The target is the ATP synthase F1 complex delta/epsilon subunit N-terminal domain-containing protein from the Microgenomates group.

Target sequence: MDPQTDTQFLQVKILSPKEVIFEGPVFAVSSKNTSGDFDILPQHANFITLLQGVPITVKKPKNETATFNFPLAIIYASNNKVTIFTEIQLDFGPN

Starting antibody Fv, numbered sequentially along each chain: VH: EVQLVESGGGLVQPGGSLRLSCAASGFTLDNSEMHWVRQAPGKGLEWVASILPGFSLTYYADSVKGRFTISADTSKNTAYLQMNSLRAEDTAVYYCARQDFDPDADSTRYYWGQGTLVTVSS VL: DIQMTQSPSSLSASVGDRVTITCRASQSSSSGVAWYQQKPGKAPKLLIYSTSNLQSGVPSRFSGSRSGTDFTLTISSLQPEDFATYYCQQGGRGLLTPWTFGQGTKVEIK

Here is the predicted structure of the unmutated complex.
Amino acid sequence: MDPQTDTQFLQVKILSPKEVIFEGPVFAVSSKNTSGDFDILPQHANFITLLQGVPITVKKPKNETATFNFPLAIIYASNNKVTIFTEIQLDFGPN
Amino acid sequence: EVQLVESGGGLVQPGGSLRLSCAASGFTLDNSEMHWVRQAPGKGLEWVASILPGFSLTYYADSVKGRFTISADTSKNTAYLQMNSLRAEDTAVYYCARQDFDPDADSTRYYWGQGTLVTVSS
Amino acid sequence: DIQMTQSPSSLSASVGDRVTITCRASQSSSSGVAWYQQKPGKAPKLLIYSTSNLQSGVPSRFSGSRSGTDFTLTISSLQPEDFATYYCQQGGRGLLTPWTFGQGTKVEIK
């Protein structure tokens, strides 16, 4: 079985412009957006969302969890891969 | 083939306004990060602004903050730079560029237009 | 933000010379750099992306490398068409990271 296509896990990468903060297989990624609570599970549909000031929880193997807090994050989920972009610079234009 | 075509440059008086366009083809703006970069005559490259059109998120260089607005119309596959309160030091060739970051490879590809000249002069 | 200090600002060289241009990043980072060639009146042309990857259609005499915060563009044997200004660029990792450019290096014929 090809590990990159193993449907039991998501492959998660949390990164900033400077470093990879977390990388590895997880069972689930959970958080909350303006539409409510969500879970990203293996074999999920494509999913893209913006998160502001909410925790992101990953469920790791052996019933371990990790929680990450960022002022702003964007999640891209596709093909059992979840990329979480952090330390996003943001300005509004005039007014 | 990825192509970016800038337009809208020209001669404008100080304090005036100008809107630059960047027509994109070969990819969709919804899934892209777009930038404007300028180069004053005889000078180096200066980053100006970025937009992530799918979220309407933007970021600006301090030198243009409050005067310039980057935007996009994804239905026209076109990015824009609205330049207000123009100054002589804004005289430059303005390039639009696409950033394509691949997080799996941890690598980034870049695509540039040919530029459009903005001259701010009395 | 990461600043890029490029050196030298100019150099004179002969056809066939080995030319080395350096950019130093102000902070340690796992991010790579891009290198551009620019001739008068033209848009910048991408040579190297992600520190060492040669862009399609670029001659193999161009190469890029990294040592810590120092990034290097090398032209192994300078050709007449290589007389131009060269820029390094940091940024582009992640989303909405501002780009920063080195000040440029003008390579002139001796």

All structures and outcomes below were computed rather than measured, and remain plausible but untested predictions.

## Variant 1: light-chain T97S

Light-chain T97, in CDR-L3, rested against target P17, and T97S removed its methyl group. The edit was computed to be unfavorable, so the starting design remained the incumbent. Serine only grazed P17, suggesting that the methyl had supplied useful nonpolar contact with the proline ring.

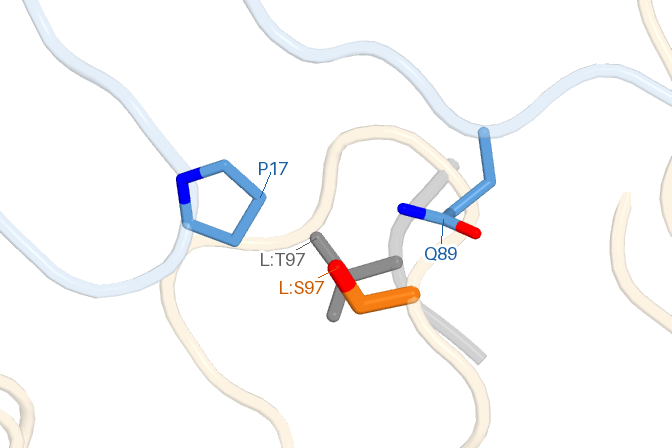
Light-chain T97S near target P17 and Q89, with the old side chain gray, the new one orange and target residues blue. These views use one predicted model apiece and draw its polar contacts as dashes; the text goes by what most predictions agree on, which may be fewer bonds.

## Variant 2: heavy-chain P103A, light-chain L95E

Heavy-chain P103, in CDR-H3, touched target T83 and hydrogen-bonded through its backbone to K13, while light-chain L95 lay against target I74 and F85. Replacing them with alanine and glutamate, respectively, was expected to hurt. The antibody adopted a different pose, with A103 against target F22, A66 and F68, and E95 salt-bridged to target K13. A charge may have suited the original hydrophobic patch poorly, although neither edit was tested alone.

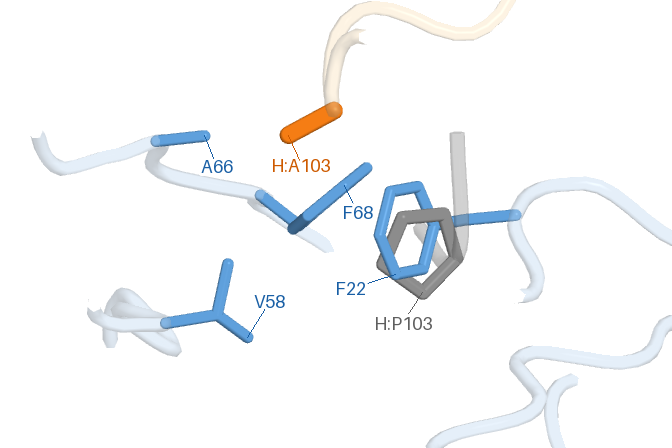
Heavy-chain P103A near target F22, A66 and F68, with the old binder laid onto the new pose.

## Variant 3: heavy-chain T58Y

In CDR-H2, heavy-chain T58 hydrogen-bonded to the backbone of target D91 through both its backbone and its side chain. Tyrosine here was computed to be favorable, and this variant became the incumbent. Y58 kept only the bond between backbones, so the contacts did not explain the gain.

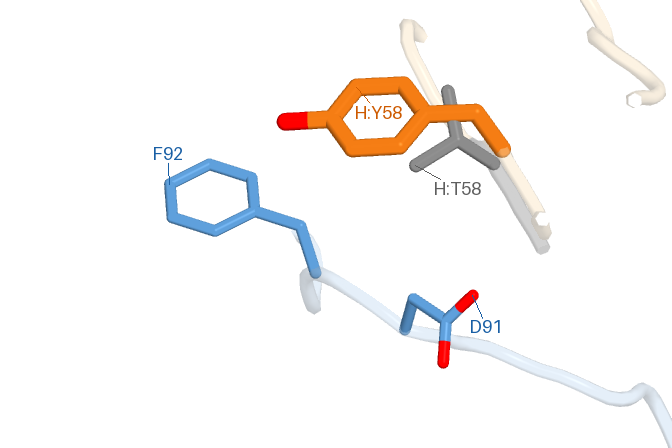
Heavy-chain T58Y beside target D91 and F92.

## Variant 4: heavy-chain Y58T/Y59V

Heavy-chain Y58T/Y59V restored the threonine beside target D91 and shortened Y59, which had hydrogen-bonded to target Q89 and lain along Q89, L90 and D91. The pair was expected to hurt greatly. The antibody could no longer be placed reliably. Since the starting design had docked with T58, the likelier cause was that valine could replace neither the ring nor the hydroxyl of Y59.

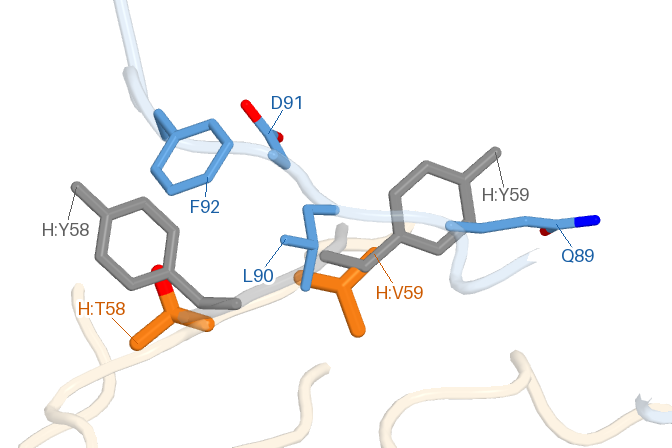
Heavy-chain Y58T/Y59V with target Q89, L90, D91 and F92.

## Variant 5: heavy-chain P103G, light-chain L96W

Glycine replaced heavy-chain P103, which contacted target K13 and T83, and tryptophan replaced light-chain L96, which touched target I88. This combination was computed to be strongly unfavorable. The pose shifted: G103 hydrogen-bonded to target S78 and T83, and W96 covered target S16, P17, F85 and I88. Contacts formed elsewhere too, but heavy-chain F55 left target I74, and heavy-chain Y59 and Y60 lost interactions with target D91. Added flexibility, added bulk or both may have displaced CDR-H2.

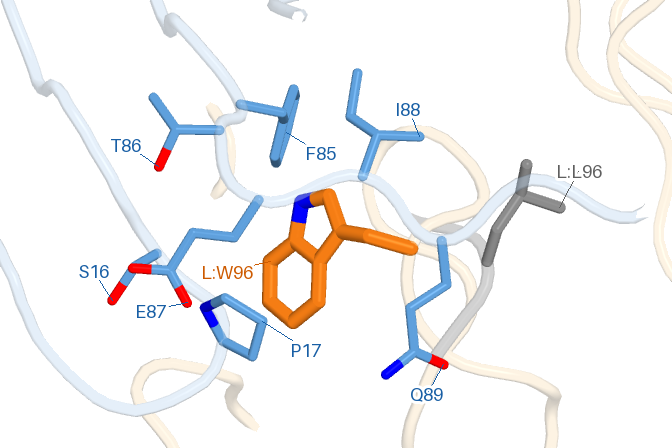
Light-chain L96W among target S16, P17, F85 and I88.

## Variant 6: light-chain R93G/L95Y

Light-chain R93G/L95Y altered CDR-L3, where R93 met target P17 and E19, and L95 sat against target I74, F85 and I88. The edits were expected to hurt severely, and no dependable docking emerged. Glycine may have loosened the loop, or tyrosine may have crowded the hydrophobic patch; their effects could not be separated.

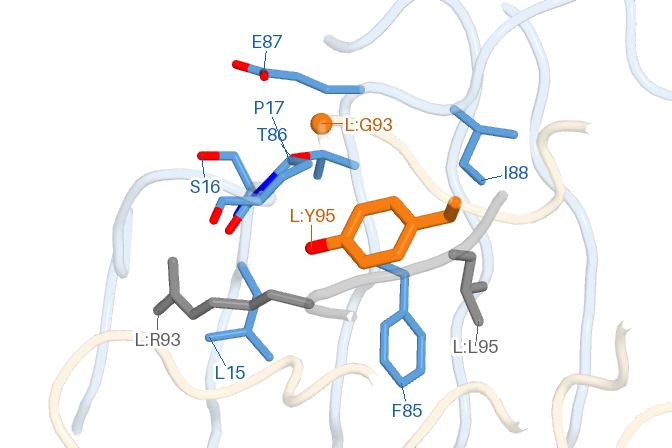
Light-chain R93G/L95Y with target L15, P17, F85 and I88.

## Variant 7: heavy-chain L57E

Heavy-chain L57, in CDR-H2, leaned on target L90. Exchanging it for glutamate was computed to be highly unfavorable. The binding mode became uncertain, probably because a carboxylate is costly to strip of water and offers little to a neighboring leucine.

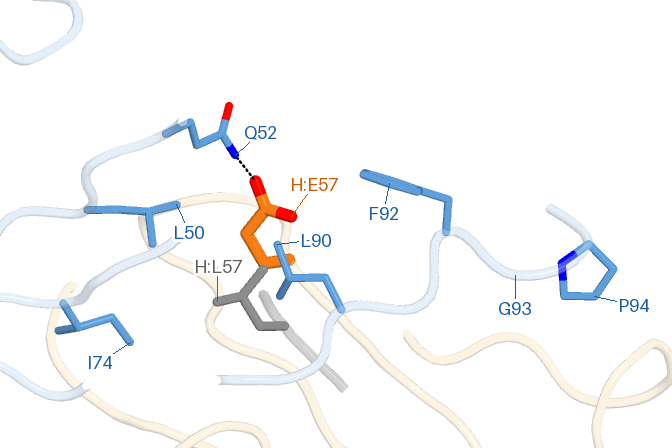
Heavy-chain L57E near target L50, I74 and L90.

## Variant 8: heavy-chain F55Y

F55Y added a hydroxyl to heavy-chain F55, whose ring nestled against target I48, T49, L50 and I74. The edit was expected to hurt considerably. No trustworthy arrangement of the complex remained, suggesting that this largely nonpolar surface lacked room or a hydrogen-bond partner for the hydroxyl.

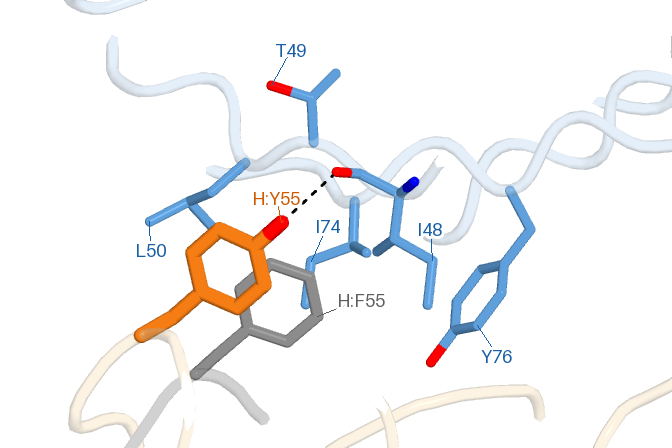
Heavy-chain F55Y with target I48, T49, L50, I74 and Y76.

## Variant 9: heavy-chain Y58T, light-chain S29I

Heavy-chain Y58, bonded to the backbone of target D91, reverted to threonine, while light-chain S29, touching target K18 from CDR-L1, became isoleucine. Together they were computed to be very unfavorable, leaving the antibody's position unresolved. Because the starting design had accommodated T58, suspicion fell on isoleucine, whose branched side chain may have crowded the loop beside K18.

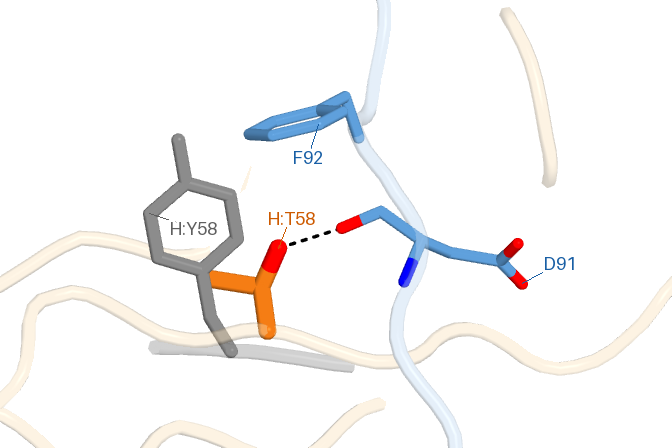
Heavy-chain Y58T beside target D91 and F92.

## Variant 10: heavy-chain Y58A, light-chain L95T

Alanine replaced heavy-chain Y58 beside target D91, and threonine replaced light-chain L95 against target I74, F85 and I88. These edits were expected to hurt badly. No credible docked structure was obtained. Threonine was plausibly too short and polar for the leucine's patch, but loss of the tyrosine may also have contributed.

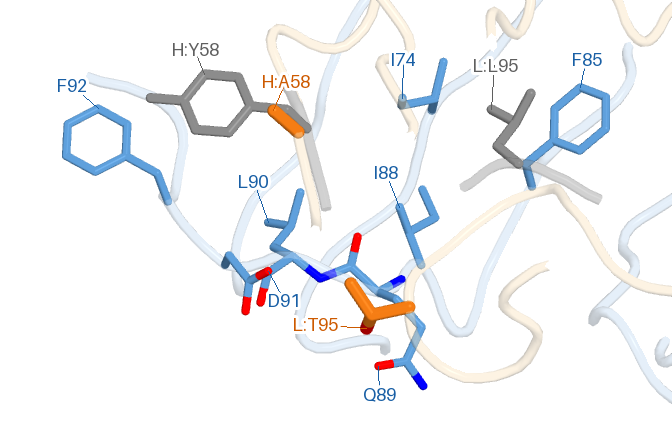
Light-chain L95T and heavy-chain Y58A near target I74, F85, I88 and D91, with the variant laid onto the earlier design's pose.

## Variant 11: heavy-chain P103F

Phenylalanine took the place of heavy-chain P103, next to target K13 and T83. The change was computed to be unfavorable. F103 kept the backbone bond to target K13 and spread over Q11, V12, K13 and K81. Heavy-chain D106 gained a salt bridge to target K13, but light-chain R93 lost its packing against target P17 and E19. That loss, or the loss of proline's rigidity, may have outweighed the added contacts.

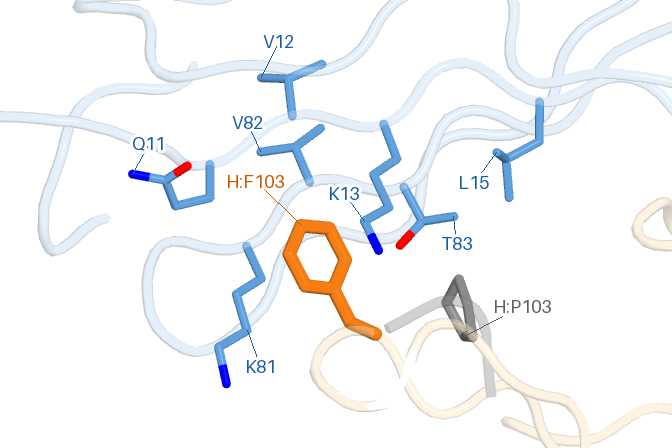
Heavy-chain P103F among target Q11, V12, K13, K81 and T83.

## Variant 12: heavy-chain N31H/Y58H

Heavy-chain N31H/Y58H changed a CDR-H1 residue that skimmed target I48 and the tyrosine bonded to target D91. The two histidines were expected to hurt. H31 settled against I48, while H58 touched target N95 and lost the backbone bond to D91. Giving up that bond may have cost more than the new packing returned, though neither edit was isolated.

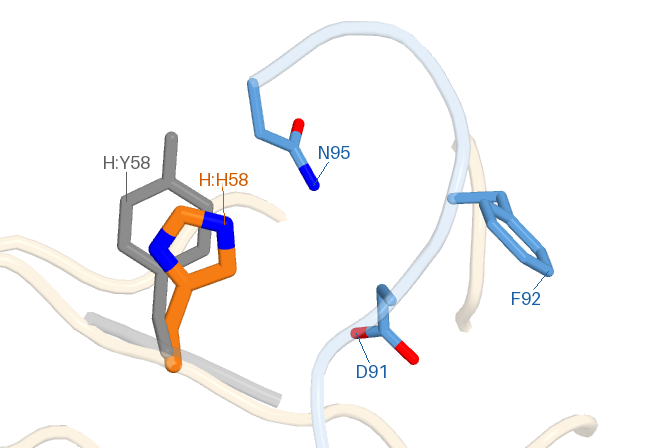
Heavy-chain Y58H near target D91, F92 and N95.

## Variant 13: light-chain S30K/P98S

Light-chain S30 hydrogen-bonded to the backbone of target K18 through its own backbone and hydroxyl, while light-chain P98 only brushed target Q89. S30K/P98S was expected to help, and both edits joined heavy-chain T58Y in the new incumbent. K30 kept the bond between backbones and reached target E19 and V20, whereas S98 stayed marginal. Elsewhere, heavy-chain framework residues Y60, T69 and I70 engaged target N95. Lysine's length and its charge near E19 could explain the gain, but so could a relaxation of CDR-L3 without its proline.

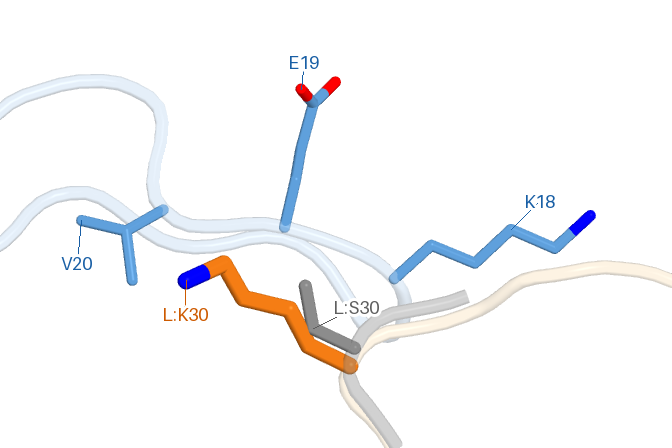
Light-chain S30K beside target K18, E19 and V20.

## Variant 14: light-chain S98L

The new light-chain S98, in faint contact with target Q89, was changed to leucine. Against the updated incumbent, this was computed to be unfavorable. Leucine likewise only brushed Q89. Light-chain L96 gained a backbone bond to Q89 and heavy-chain L57 reached target L50, but heavy-chain K65 lost its packing with target D91, and heavy-chain I70 its bond to target N95. The penalty therefore seemed indirect.

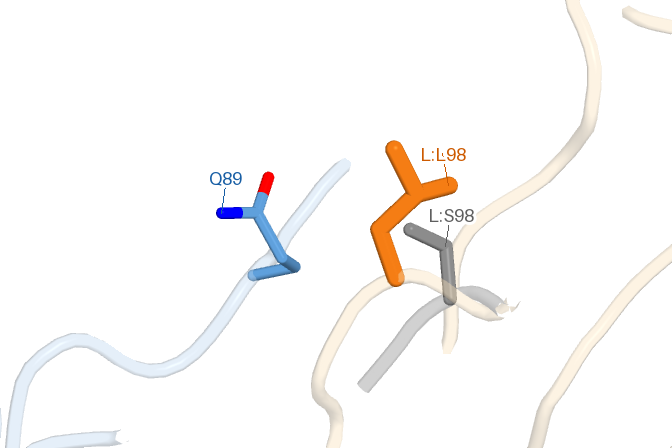
Light-chain S98L beside target Q89.

## Variant 15: heavy-chain F55Y

Heavy-chain F55Y was applied to the current incumbent, in which F55 contacted target I48, I74 and Y76. It was expected to hurt greatly. As in variant 8, the antibody had no reliable placement, reinforcing the inference that this site disfavored a hydroxyl at the ring's tip.

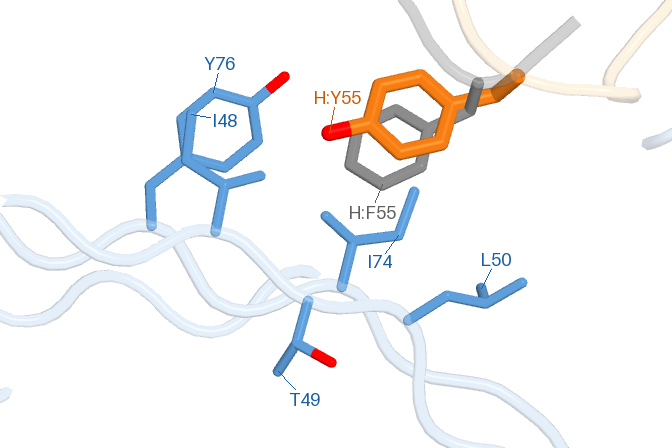
Heavy-chain F55Y near target I48, I74 and Y76, with the variant laid onto the earlier design's pose.

## What the predictions favored

The best design was variant 13, carrying heavy-chain T58Y and light-chain S30K/P98S. It was computed to be far more favorable than the start, with moderate confidence in its interface.

Final sequences: VH: EVQLVESGGGLVQPGGSLRLSCAASGFTLDNSEMHWVRQAPGKGLEWVASILPGFSLYYYADSVKGRFTISADTSKNTAYLQMNSLRAEDTAVYYCARQDFDPDADSTRYYWGQGTLVTVSS VL: DIQMTQSPSSLSASVGDRVTITCRASQSSKSGVAWYQQKPGKAPKLLIYSTSNLQSGVPSRFSGSRSGTDFTLTISSLQPEDFATYYCQQGGRGLLTSWTFGQGTKVEIK

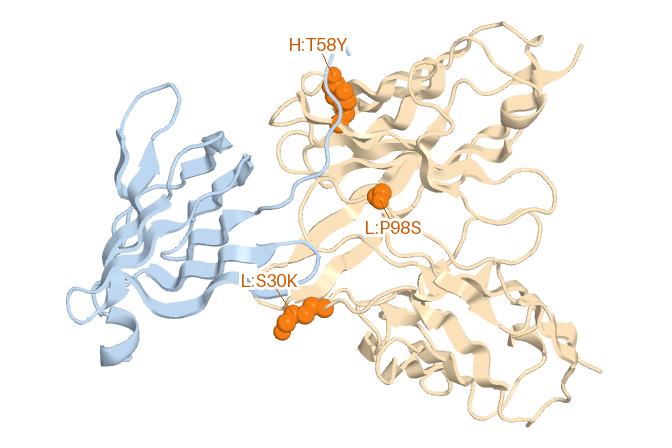
The final complex, with the target pale blue, the binder pale orange and side chains that differ from the start as orange spheres.

The predictions favored nonpolar side chains over the target's hydrophobic surface: heavy-chain F55 against target I48, I74 and Y76, heavy-chain L57 against target L90, and light-chain L95 and L96 across target I74, F85 and I88. Heavy-chain F101, never edited, covered target L15 and F85.

Around this core, they favored heavy-chain tyrosines at 58 and 59 along the target's Q89 to N95 tail, with backbone hydrogen bonds to D91 preserved. Proline was preferred at heavy-chain 103 and threonine at light-chain 97. Near target K18, a small light-chain S29 appeared best, and light-chain K30 was favored together with S98. Salt bridges from heavy-chain K65 to target D91 and heavy-chain D104 to target K81 were present but not probed directly.

The clearest things to avoid were a hydroxyl on heavy-chain F55 and an acidic residue at heavy-chain 57. Replacing light-chain L95 or L96 also looked risky, though that evidence came only from paired edits. Extra contacts were not expected to help when they came at the expense of existing ones with the target's tail or its P17 loop.